# Shaping a nanobody against a DUF835 protein

The nanobody covered a largely polar surface, formed by the end of a helix, nearby loops and part of a sheet, on a DUF835 domain-containing protein from Candidatus Methanomassiliicoccus intestinalis. All complexes were modeled, so the structures and binding outcomes were predictions rather than measurements.

Target sequence: MIITCDRQVYLFEEEKAYNTNHLIRNELKNGRRILYISKMPIGVLKEQFDKDNNLIDLRSLSPRPESNCISPMNVDALMHTIQKFIEDGSDGIIVINGIEIMEKWMSFSKIKSTIEYVKKLALENGYSVIITQNPLVINSHRLLMLEDIADEVISKKSKD

Starting nanobody: QVQLVETGGGLVQTGGSLRLSCKASGRTSDVFSLGWFRQAPGKERDFVAKIHLIKGSTTYADSVKGRFTISRDNASNMVYLLMNNLKPEDTAVYYCAAWTYEPGGRGRLSYKIYWGQGTQVTVSS

Structure prediction before any mutation:
Amino acid sequence: MIITCDRQVYLFEEEKAYNTNHLIRNELKNGRRILYISKMPIGVLKEQFDKDNNLIDLRSLSPRPESNCISPMNVDALMHTIQKFIEDGSDGIIVINGIEIMEKWMSFSKIKSTIEYVKKLALENGYSVIITQNPLVINSHRLLMLEDIADEVISKKSKD
Amino acid sequence: QVQLVETGGGLVQTGGSLRLSCKASGRTSDVFSLGWFRQAPGKERDFVAKIHLIKGSTTYADSVKGRFTISRDNASNMVYLLMNNLKPEDTAVYYCAAWTYEPGGRGRLSYKIYWGQGTQVTVSS
């Protein structure tokens, strides 16, 4: 699958972030800056991404009080992290995995408005956004709302 | 399209310094960043550094941060890579690169990277 990573919001519907991570590895090889925010532990993320550490900033959505963790209940910390990434450069890609875990602490309406603001902020500043979402762990209404935010939805289809 | 010509490669001892130069010419209006990649024998091409032509921000690979400095002279349309404290691991062919906006699929704006011919840097122990 060849995907052009333009100034857009992409929703990757995938059980694991394999297609997203493949695209991100290619972008890293091309010198693109990445902010990768994920429900996965930092150690797992570091094993998937190579020696170009300062091109990729890995953050875990976790309640642990560590510098590379963002609490899933703290929208302000999430937004500050994204704003600083945008301010520190001129272009790049923001990856978000694990939106569903935030529902333990806030309404999906709040999550939706947060993602809409991320979209506005990123696209106005020349950044792309990738949301990678397992469609099997989010109800269909929530998934449809994410699809409405996205400019392009990439789903695994039979025989594609 | 954009044409890139590198100079300044050569043989240098460990701990030494070298400055690479790259002149960009031809169609440069859609180029938004200039920079450097390198390729050691039998290895994939690796990103080294880039500078954004409008915002001036610089980006470096971890392996060279603090030792290499990228800069640009707008008047001469040149980009430079000052390489200090060189190590044998820095031995490679160094390519000047131009990140250039081009139409993507479905009419979307995308980018392509154009390359120079490369210049050899060899760091002896």

Residues are numbered sequentially along each chain, without an antibody scheme. Initially, binder F37, W99 and I113 gathered around target N30, the binding loop CDR2 met target S90 and D91, and two CDR3 arginines paired with target E152.

## Trial 1: Position 101

Changing Y to W at position 101 in CDR3 was predicted to be advantageous over the starting design. Tyrosine had made no steady contact, whereas tryptophan lay against target D6 and R7, probably because its larger ring could reach that loop. The change was kept.

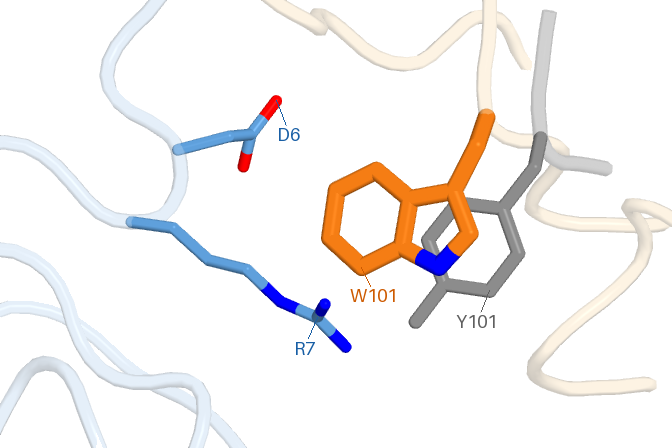
Y to W at position 101 beside target D6 and R7, with the old side chain gray, the new one orange and target residues blue. Dashes in these pictures mark polar contacts in a single prediction; the discussion ignores those that don't recur across predictions.

## Trial 2: Position 57

In CDR2, S to E at position 57 was predicted to be advantageous and joined the running best. Serine had hydrogen-bonded to target S90; glutamate bonded to its backbone and rested against target G89. The longer reach apparently outweighed a lost salt bridge between binder K50 and target D91.

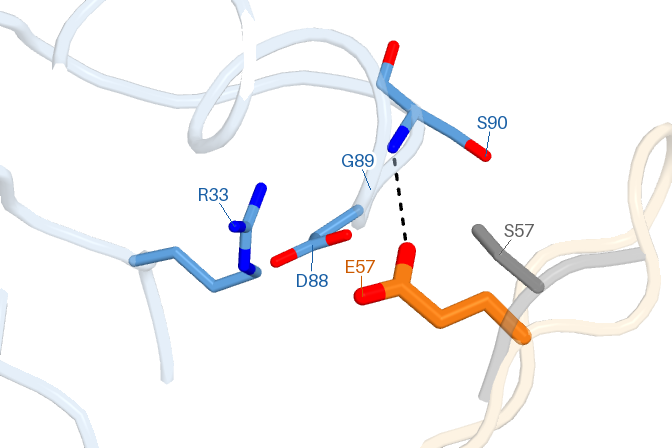
S to E at position 57, with target R33, D88, G89 and S90.

## Trial 3: Positions 109 and 110

Together, L to M at position 109 and S to N at position 110 were predicted to be strongly damaging. In CDR3, methionine gained a backbone hydrogen bond with target R7, but asparagine lost serine's backbone bond to target D6. Binder Y111 also lost its bond to target N30. Neither change could be blamed alone.

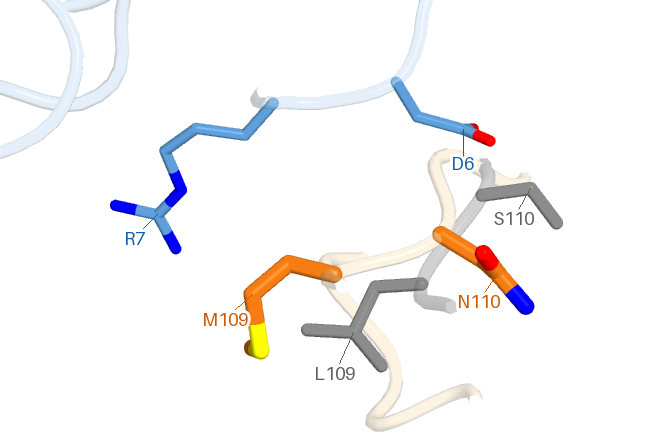
L to M at position 109 and S to N at position 110, with target D6 and R7.

## Trial 4: Position 30

D to N at position 30 of the binder was predicted to be severely damaging. Neither side chain at this CDR1 site touched the target steadily. Binder E57 lost its bond to the backbone of target S90, but the contacts did not explain how removing the charge cost so much.

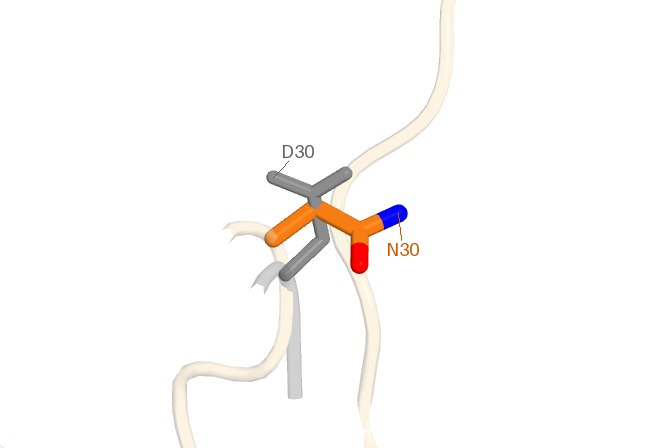
D to N at binder position 30, with no target residue near enough to draw.

## Trial 5: Positions 32 and 57

Pairing F to M at position 32 with E to D at position 57 was predicted to be highly damaging. Methionine gave up a marginal CDR1 contact with target D91. Aspartate still bonded to target S90 but missed its backbone, perhaps because it is one carbon shorter. The two effects were not separated.

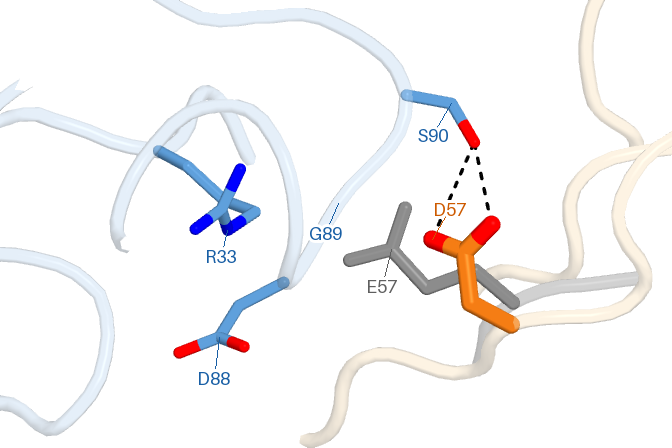
E to D at position 57, with target R33, D88, G89 and S90.

## Trial 6: Position 57

The prediction for E to L at position 57 was that it would be damaging. Leucine sat against target G89 and S90, and the binder shifted. A hydrocarbon side chain cannot replace glutamate's hydrogen bond, which suggested that packing alone was insufficient here.

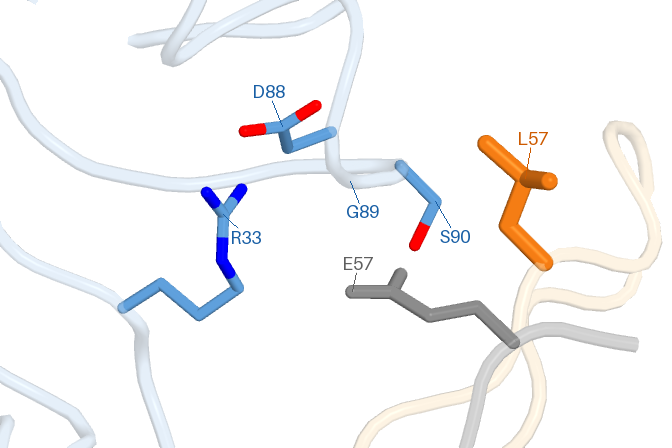
E to L at position 57, with target R33, D88, G89 and S90.

## Trial 7: Position 111

Y to S at position 111 in CDR3 was predicted to be severely damaging. Tyrosine had touched target T4, E27 and R32 and hydrogen-bonded to target E27 and N30. With serine, the binder could not be placed reliably. The ring probably supplied both a packing surface and the reach for its hydroxyl.

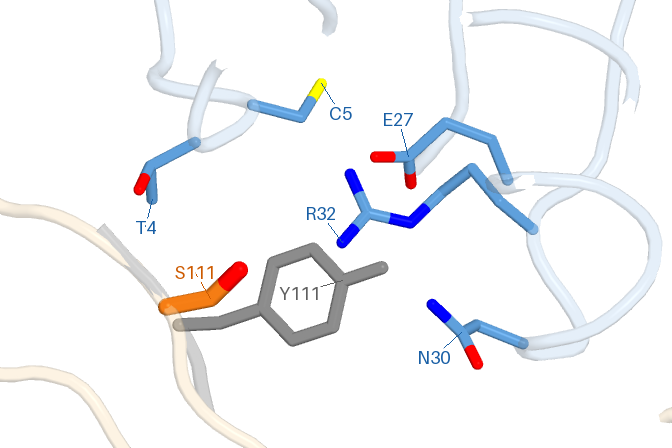
Y to S at position 111, with target T4, E27, N30 and R32.

## Trial 8: Position 113

Further along CDR3, I to M at position 113 was predicted to be damaging. Both residues lay against target N30, but binder Y111 lost its hydrogen bond to target E27. Branched isoleucine may have supported this region better than flexible methionine.

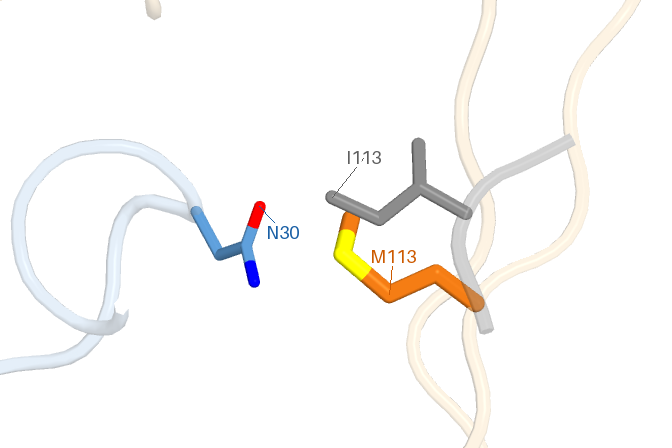
I to M at position 113, with target N30.

## Trial 9: Position 101

The reversal W to Y at position 101 was predicted to be strongly damaging. Tryptophan had rested on target R7, and without it no dependable binding arrangement emerged. This again favored the larger ring, although the starting design had docked with tyrosine when position 57 was serine.

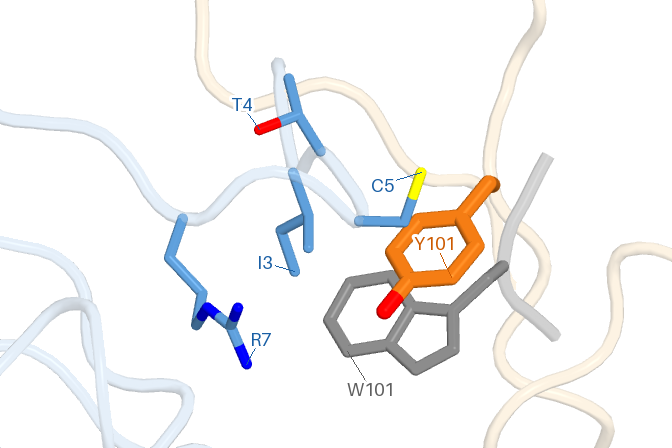
W to Y at position 101, with target I3, T4, C5 and R7.

## Trial 10: Positions 99 and 106

Two CDR3 changes, W to Y at position 99 and R to P at position 106, were predicted to be advantageous, and both were carried forward. Tyrosine preserved the hydrogen bond to the backbone of target N30 and added packing against target R32. Proline grazed target E152, replacing an arginine that by then had no steady contact.

The binder shifted, bringing its L109 against target Y10 and L23 while giving up some framework contacts around target N54. This hydrophobic packing may have driven the gain, but neither change was tested alone.

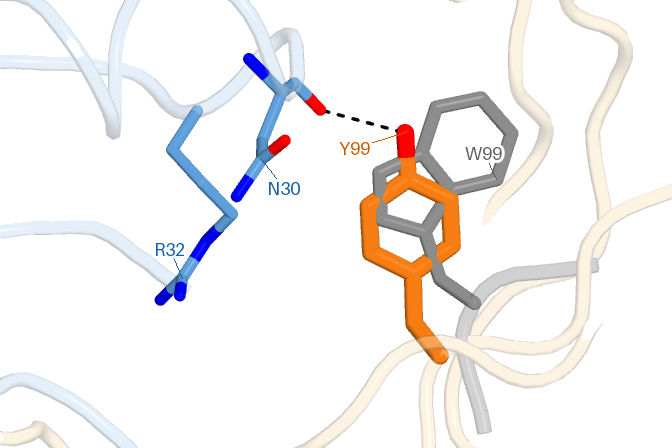
W to Y at position 99, with target N30 and R32.

## Trial 11: Position 29

Against the new running best, S to M at position 29 in CDR1 was predicted to be damaging. Neither residue held a steady contact, so the effect was presumably indirect: the binder moved, and its L109 left target Y10 and L23.

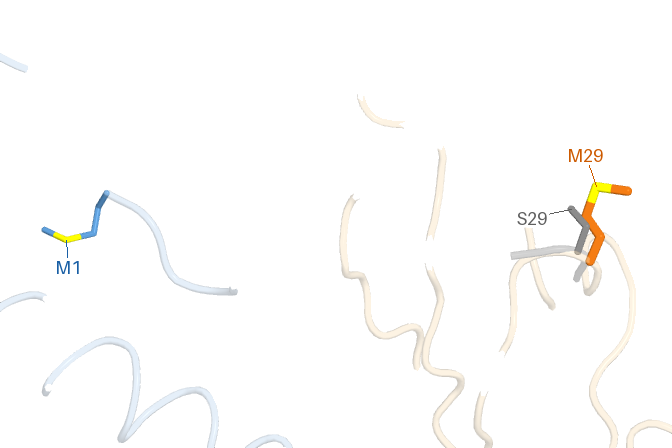
S to M at position 29, with target M1.

## Trial 12: Positions 57 and 111

Combining E to D at position 57 with Y to A at position 111 was predicted to be highly damaging. Aspartate again missed the backbone of target S90. Alanine's backbone bonded to target T4, but tyrosine's contacts with target E27, N30 and R32 vanished as the binder shifted. Either loss could have contributed.

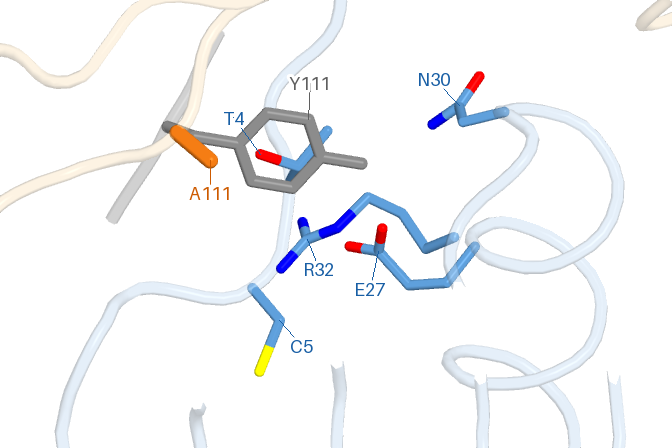
Y to A at position 111, with target T4, E27, N30 and R32.

## Trial 13: Position 50

K to R at position 50 in CDR2 was predicted to be tolerated, leaving the running best unchanged. Lysine had rested against target G31; arginine bonded to that residue's backbone and formed a salt bridge with target D91. Repulsion from nearby target R32 may have canceled these gains.

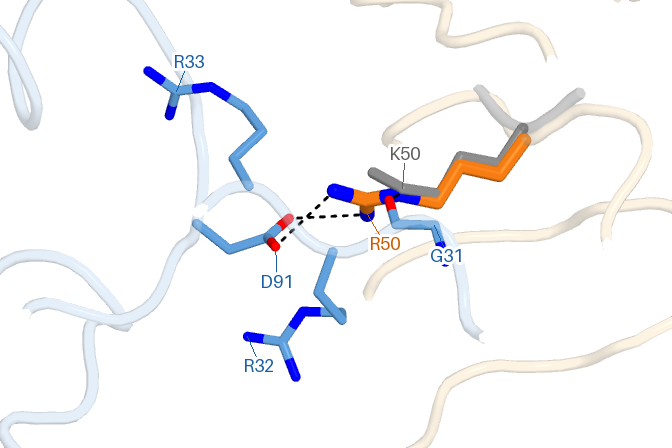
K to R at position 50, with target G31, R32, R33 and D91.

## Trial 14: Position 59

Also in CDR2, T to V at position 59 was predicted to be tolerated, but was not kept. These similarly shaped residues both only brushed target G31 and L55, so the hydroxyl seemed to matter little.

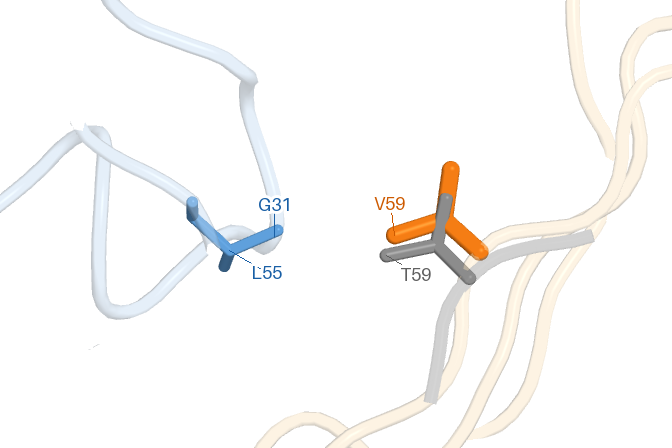
T to V at position 59, with target G31 and L55.

## Trial 15: Positions 57 and 110

A design with E to T at position 57 and S to T at position 110 was predicted to be damaging relative to the running best. Binder T57 bonded to target S90 but not its backbone, while T110 lost serine's two hydrogen bonds to target Y10. The binder also moved, and each change's share remained unknown.

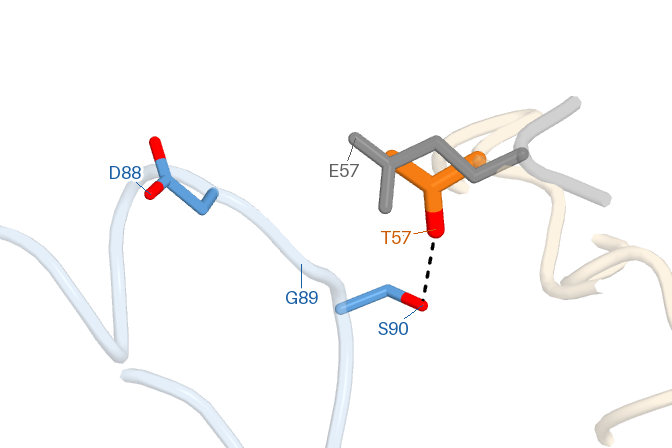
E to T at position 57, with target D88, G89 and S90.

## Trial 16: Position 110

On its own, S to Y at position 110 was predicted to be strongly damaging. Tyrosine lay against target T4 instead of bonding to target Y10, and binder L109 also lost contact with Y10. The bulky ring probably displaced this stretch of CDR3 from the strand.

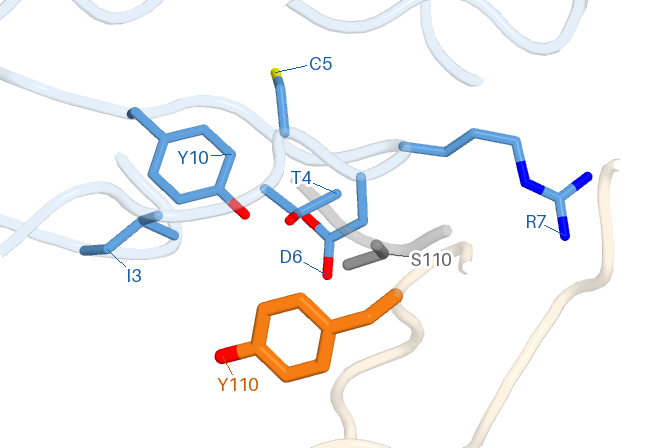
S to Y at position 110, with target I3 through R7 and Y10.

## Trial 17: Positions 33 and 111

S to G at position 33 and Y to G at position 111 were jointly predicted to be damaging. The first removed a faint CDR1 contact with target D91. The second exchanged tyrosine's network for backbone bonds to target T4. Binder L109 also left target Y10, L23 and E27, and the new bonds apparently fell short of compensating.

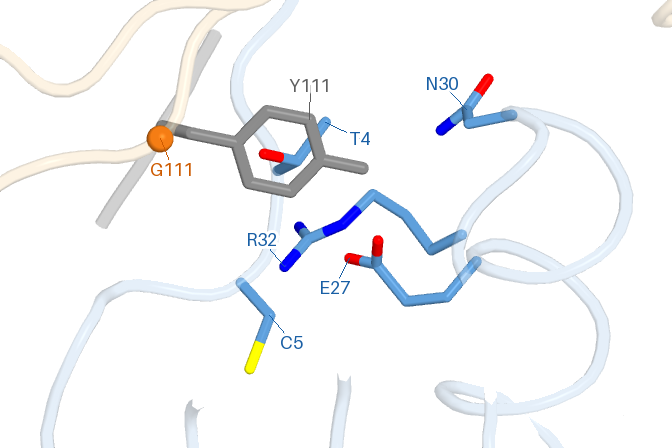
Y to G at position 111, with target T4, E27, N30 and R32.

## What this target wants from a binder

The best design came from trial 10. It carried E57, Y99, W101 and P106, together predicted to be strongly advantageous over the start, and its interface was modeled with confidence.

Final nanobody: QVQLVETGGGLVQTGGSLRLSCKASGRTSDVFSLGWFRQAPGKERDFVAKIHLIKGETTYADSVKGRFTISRDNASNMVYLLMNNLKPEDTAVYYCAAYTWEPGGPGRLSYKIYWGQGTQVTVSS

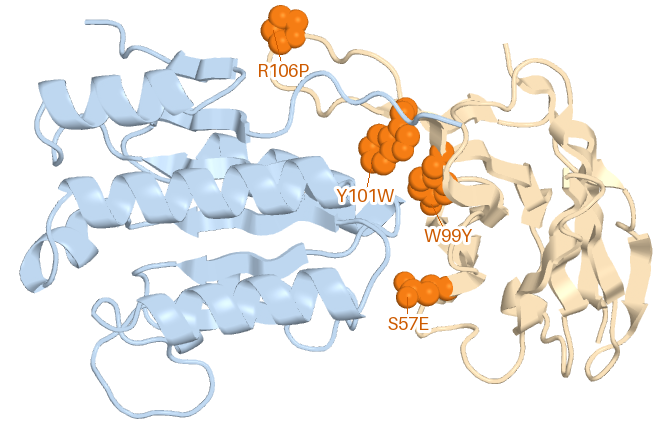
The final complex, with the target pale blue, the binder pale orange and side chains that differ from the start as orange spheres.

The predictions favored surrounding target E27, N30 and R32 with binder tyrosines at 99 and 111, which both packed and hydrogen-bonded, supported by F37, F47 and a branched I113. They also favored tryptophan at 101 against the target's N-terminal loop and glutamate at 57 to reach the backbone of target S90. Binder L109 covered the hydrophobic patch of target Y10, L23, I93 and I130, beside a small serine at 110 that bonded to Y10.

The predictions argued against shrinking binder positions 101 or 111, placing a bulky ring at 110, or putting leucine at 57. Restoring the salt bridge to target D91 never accompanied an improvement. They also favored leaving binder S29 and D30 alone, even though neither touched the target steadily.